# Exploring a nanobody's interface with a potato protease inhibitor

The target is cysteine protease inhibitor 1 from Solanum tuberosum.

Target sequence: LVLPEVYDQDGNPLRIGERYIINNPLLGAGAVYLYNIGNLQCPNAVLQHMSIPQFLGEGTPVVFVRKSESDYGDVVRVMTVVYIKFFVKTTKLCVDQTVWKVNDEQLVVTGGKVGNENDIFKIMKTDLVTPGGSKYVYKLLHCPSHLGCKNIGGNFKNGYPRLVTVDDDKDFIPFVFIKA

Starting nanobody, with each chain numbered sequentially: EVQLLESGGGEVQPGGSLRLSCAASGFTVSGTIMSWYRQAPGKQREWVSTIMFFGNKLYAESVKGRFTISRDNAKNTLYLQMSSLRAEDTAVYYCAASKTTSFSVLLFSDERYDYWGQGTLVTVKP

Structure prediction before any mutation:
């Protein structure tokens, strides 16, 4: 039994190791990006743009990865394990601080590790009908070891539009994937 | 108790302008998601415009370029400035608000708004 492929907005399969923009196609919302809240040495916040339409598609690219480098190029399938990391074309300063995790405040942040069972994410199809008629709309789930999965939603925390885990199955951010 | 009270509706000639107001009490309009909806006779209620937490503004395609949503935090009031009005803009206009700080709600869905006003009628003459 083979689980369905995850598709980008061009109708091509999503692939391990390739670069994508994660984008919310609704409500004039925008792409997911890495941001430095405060004066940290390395940015660690995962935010969604609430931008006006002229900034659609802007974001920080991500790469979906697995434990084994031999999986590079494999198709990502619905409800299979991935780790998510930002692709950041910076110097050596912060390159190792790009893997997504969920912290004790239920916020999506970087500082995770590929291979850590608590930093597992999965991608699930949605039944959501968008005004623009997007065909390939997904939600992200955080699926820590032994605790089941929670949807990734959005919430303003101290004025920042943060990605968070949510408990209500009807609460989520709809996402599309745009090849970067 | 949360209340939303619309005003500013009335009759107008094609090409005319109106400004709708929605006075809020029981919560602060800053930091909330607020929207305008409208319902023409015999039609389903349709989304018109939303103002988000940062003040970013969204518009239905049918009103883009003609309507402007705004809010005045000091007066705790949401506005819809309507210009270049057409006969098809005739409807009862409703103000809606959600107190959640969540932005994962579907702003096009009526079910996501906790509070609704009673509406104000806009009539654009033929």

Every structure and change in binding here is predicted, not measured.

## The two binding loops, CDR2 and CDR3

The first mutant swaps the binder's L to R at position 58 and F to V at position 108. Per the model, binding falls below that of the starting design, which remains the baseline. Originally, binder L58 rests against target L27 and G28, and binder F108 against target L26 and P131. Adding charge and removing a ring may suit these greasy surfaces poorly, but the mutant's placement is too uncertain to tell.

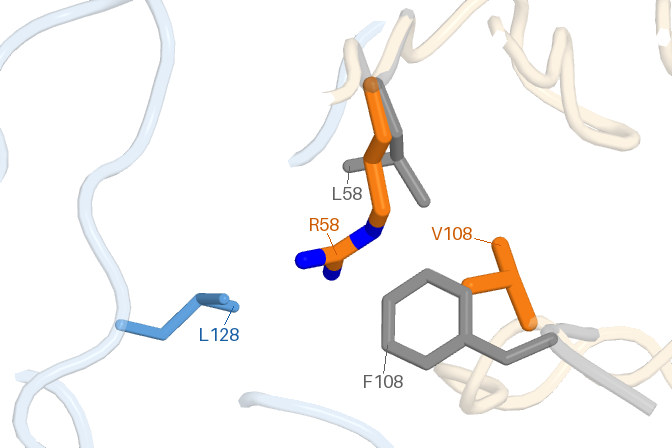
F to V at position 108 and L to R at position 58, with the old binder overlaid on the new pose, old side chains gray, new ones orange and target L128 blue. Here and below, any dashes link polar atoms that lie close in one sampled model; some don't hold up in repeat predictions, and the text doesn't count them.

Next come M to L at position 52, F to P at position 53 and F to L at position 54: predicted to bind tighter than the baseline. Where binder M52 only grazes target M50, L52 settles against both M50 and F156. Binder P53 and L54 keep touching target F156, so aromatic rings seem unnecessary here. Leucine may fit this hydrophobic patch better than methionine, though the swaps share the credit. All three enter the baseline.

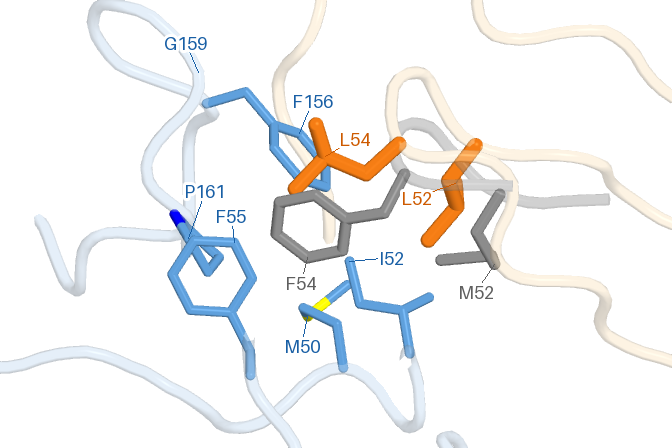
M to L at position 52 and F to L at position 54, beside target M50, I52 and F156.

Introduce L to V at position 58, V to L at position 105 and L to R at position 106, and predicted binding declines. Binder R106 gains a salt bridge to target D168, while V58 and L105 keep their predecessors' contacts. However, binder L54 leaves target F156, and binder N56 loses its hydrogen bond to target M50. Those CDR2 losses may outweigh the new charge pair. The baseline stands.

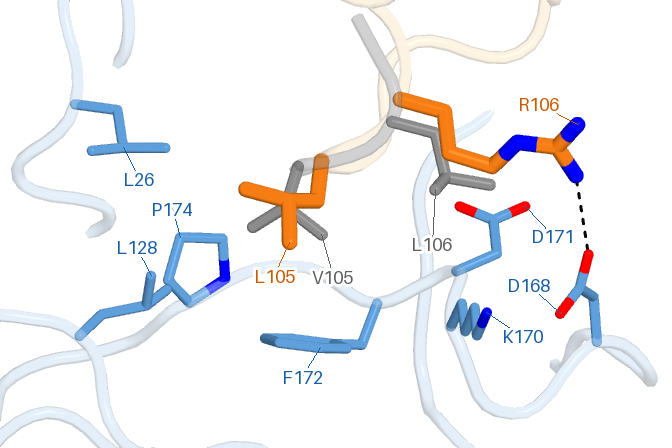
V to L at position 105 and L to R at position 106, near target D168, D171 and F172.

## CDR3 along the target's 154–156 strand

With L to I at position 58 and F to Q at position 103, modelled binding drops far below the baseline. Binder F103 normally nestles among target Q48, G154, N155, F156, P161 and I173, its backbone hydrogen-bonded to G154. Polar, flexible glutamine is probably a poor replacement for that ring. The mutant has no reliable pose, though, and position 58 may contribute. Neither swap stays.

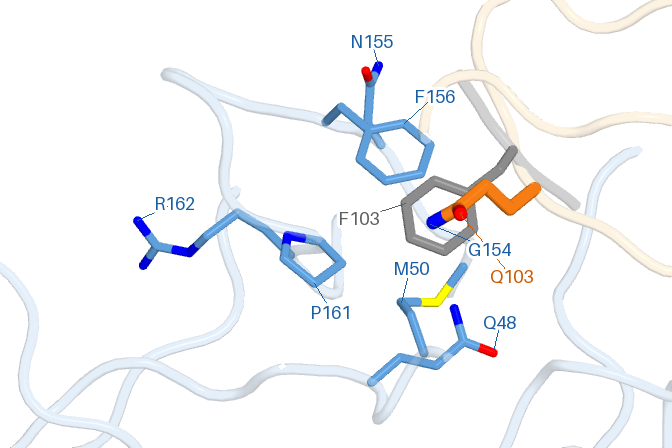
F to Q at position 103, among target Q48, G154, F156 and P161.

Take N to T at position 56, T to Q at position 101 and L to I at position 107: the prediction is looser binding. Binder T101 hydrogen-bonds to target N155 and the backbone of F156. Q101 keeps the backbone pairing and packing with F156 but gives up the other bonds. Binder T56 still bonds to target M50, and binder I107 reaches target L27, apparently without making up the difference. The baseline holds.

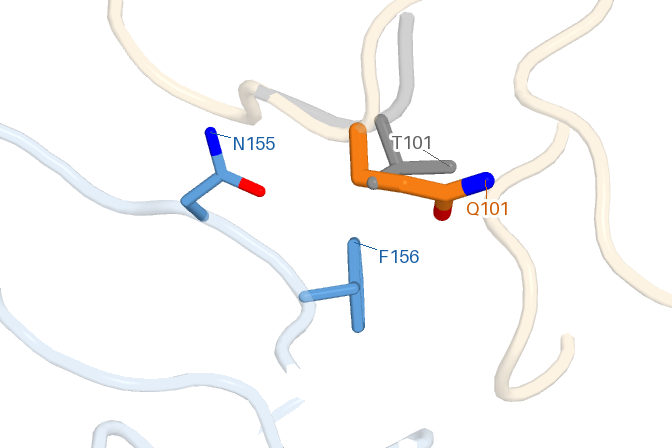
T to Q at position 101, beside target N155 and F156.

Combine N to T at position 56 and T to Q at position 101 with L to R at position 106, and you get another predicted decline. Binder R106 finds target D168, but binder Q101 again lacks the bond to target N155. Binder T56 shifts from target M50 to S51, and binder L54 loses target F156. A disturbed CDR2 may again be the cost, and the set is dropped.

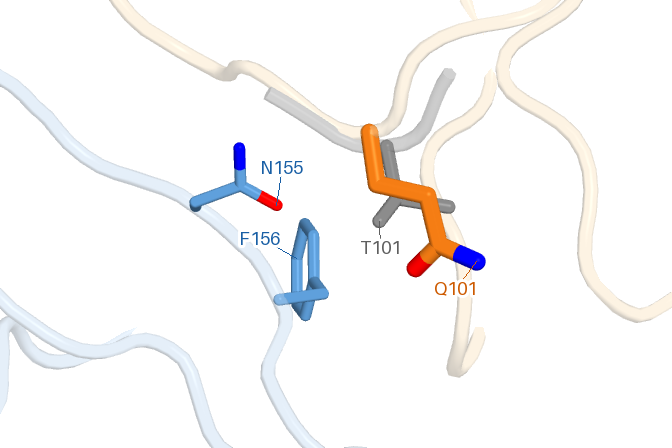
Target N155 and F156 with the swap of T to Q at position 101.

After T to Q at position 101 and S to G at position 104, computed binding moves upward. Binder S104 hydrogen-bonds to target D171 and leans on F172, whereas glycine only brushes them. Next door, however, binder V105 gains a backbone hydrogen bond to target D171. Glycine's flexibility may let the loop settle better. Q101 behaves as it does in the losing mutants, which points toward glycine without isolating it. Both swaps join the baseline.

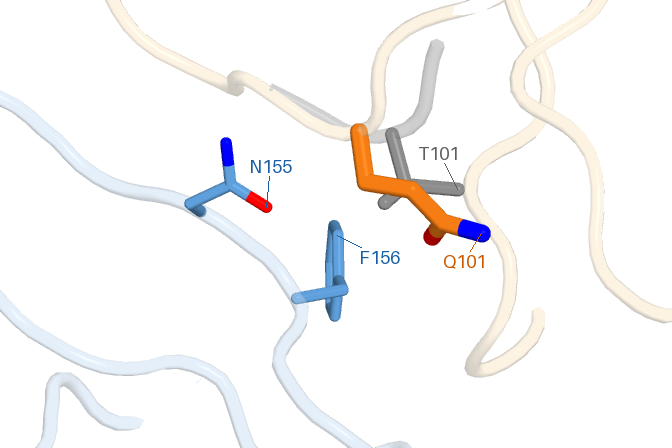
T to Q at position 101, shown against target N155 and F156.

## CDR3 against the target's 168–174 loop

Now consider N to T at position 56, V to L at position 105 and L to R at position 106: expected to bind more loosely than the baseline. Binder T56 adds packing against target M50, binder L105 trades target P174 for L128, and binder R106 pairs with target D168. Meanwhile, binder F103 loses target I173. The longer leucine may nudge the loop in this combination, which is not kept.

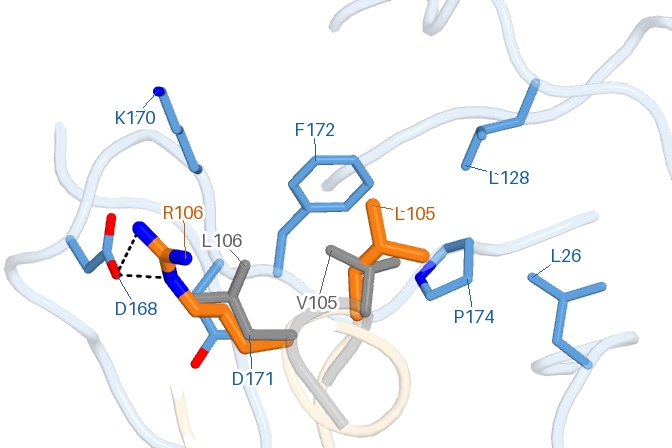
V to L at position 105 and L to R at position 106, with target L128, D168, F172 and P174.

Introduce L to V at position 52, Q to T at position 101 and V to Y at position 105, and predicted binding falls steeply. Binder V52 still touches target F156, and T101 recovers its old hydrogen bonds. Binder Y105 reaches target L128 but loses P174 and the backbone bond to D171, while binder F103 again leaves target I173. Tyrosine may be too bulky here, although it is not tested alone. The baseline is unchanged.

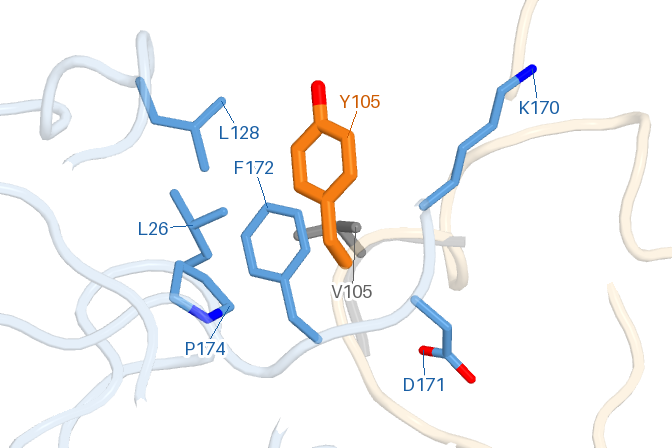
V to Y at position 105, near target L128, D171, F172 and P174.

Per the model, N to T at position 56, K to T at position 57 and L to R at position 106 move binding slightly upward. Binder T56 keeps the bond to target M50's backbone and adds packing there. Position 57 makes no lasting contact before or after. Binder R106 preserves leucine's contacts with target K170 and D171 while its positive tip reaches D168.

All three swaps enter the baseline. T56 and R106 lose earlier alongside L105 and K57, so keeping valine, replacing lysine or both may make the difference.

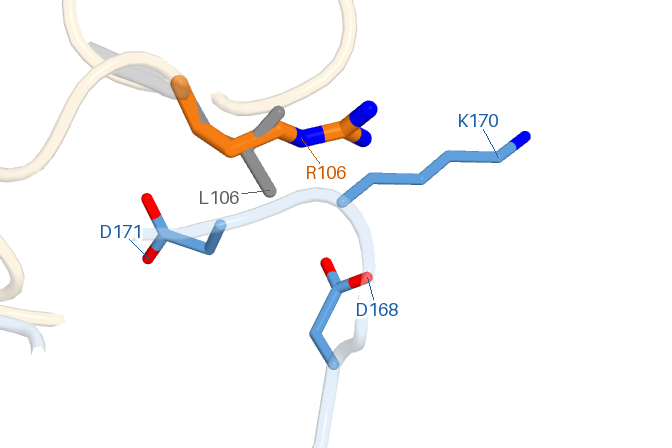
L to R at position 106, beside target D168, K170 and D171.

## Around the rim and center of the interface

Try G to D at position 55, V to L at position 105 and L to I at position 107: slightly looser, by prediction. Binder G55 grazes target I52, but neither D55 nor I107 holds a contact. Binder L105 lacks valine's backbone bond to target D171, binder L54 leaves target F156, and binder R106 sits near the like-charged target K170. Any of these could explain the small loss, and the swaps are dropped.

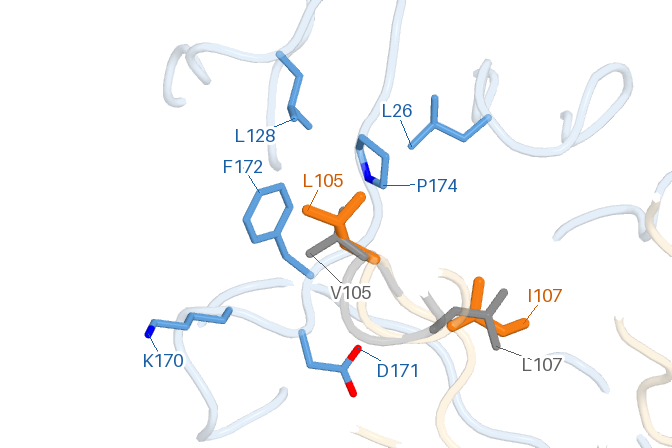
V to L at position 105 and L to I at position 107, with target L26, L128, D171 and F172.

Swap L to V at position 58 and D to E at position 110, and you get essentially no shift in predicted binding. Binder V58 touches target L27 just as leucine does, and neither acid at position 110 engages the target steadily. These conservative swaps appear tolerated together, but the baseline stays.

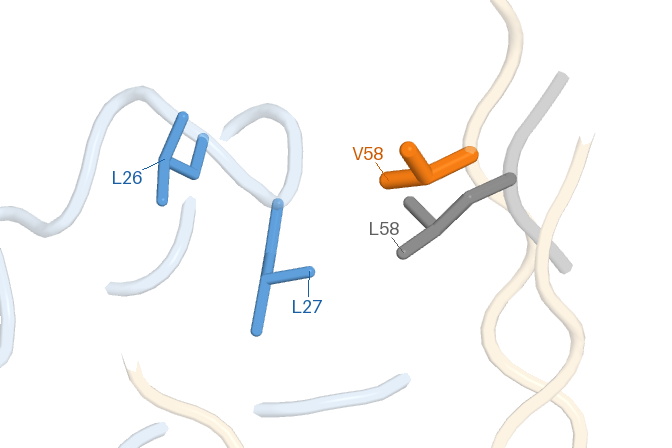
L to V at position 58, next to target L26 and L27.

With G to D at position 55, T to S at position 100 and V to L at position 105, modelled binding stays about level. Binder D55 and S100 have no stable partners. Binder L105 exchanges target P174 for L128 and keeps the bond to D171. Binder S102 gains hydrogen bonds to target G154 and D171, perhaps offsetting packing lost by binder L54 and F108. Leucine can apparently fit at position 105, but nothing carries forward.

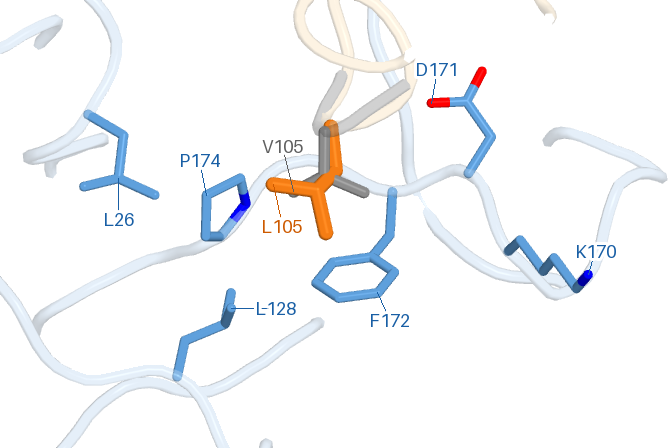
V to L at position 105, among target L128, D171, F172 and P174.

Consider T to N at position 56, Q to E at position 101 and F to K at position 103: predicted to be far looser than the baseline. The swaps put charges where binder Q101 meets target F156 and where binder F103 fills a largely nonpolar pocket. No trustworthy pose emerges, so the cause is uncertain, but both mutants that remove this ring fare very poorly. The set is discarded.

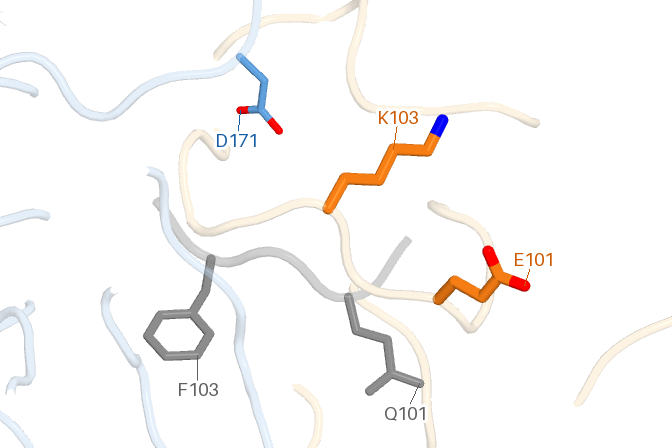
F to K at position 103 and Q to E at position 101, with the old binder overlaid on the new pose and target D171 drawn.

## The whole interface

The best design is: EVQLLESGGGEVQPGGSLRLSCAASGFTVSGTIMSWYRQAPGKQREWVSTILPLGTTLYAESVKGRFTISRDNAKNTLYLQMSSLRAEDTAVYYCAASKTQSFGVRLFSDERYDYWGQGTLVTVKP

It carries L52, P53, L54, T56, T57, Q101, G104 and R106. Its predicted binding is far better than the starting design's, with moderate confidence in the modelled interface.

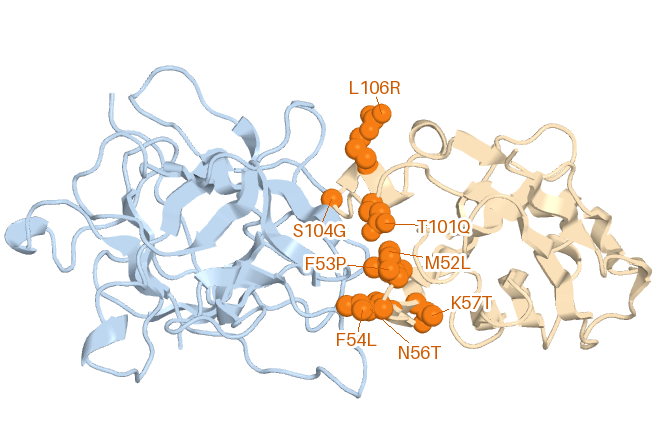
The final complex, with the target pale blue, the binder pale orange and side chains that differ from the start as orange spheres.

The predictions favor a binder with phenylalanine at position 103, in the pocket lined by target M50, F156, P161 and I173. They favor nonpolar side chains at binder positions 52 to 54 around target F156, and a hydrogen-bonding residue at 56 facing target M50's backbone. The best design also keeps hydrophobic residues at 58 and 108 against target L27 and L26.

In CDR3, the favored combination pairs the backbones of binder Q101, F103 and V105 with target F156, G154 and F172. It has flexible glycine at 104, compact valine at 105 and arginine at 106 reaching target D168, though that salt bridge does not guarantee a gain. Because the swaps come in groups, the warnings are inferences too: the predictions argue against polar or charged residues at 103, a bulky ring at 105, and charge at 58 combined with a smaller side chain at 108.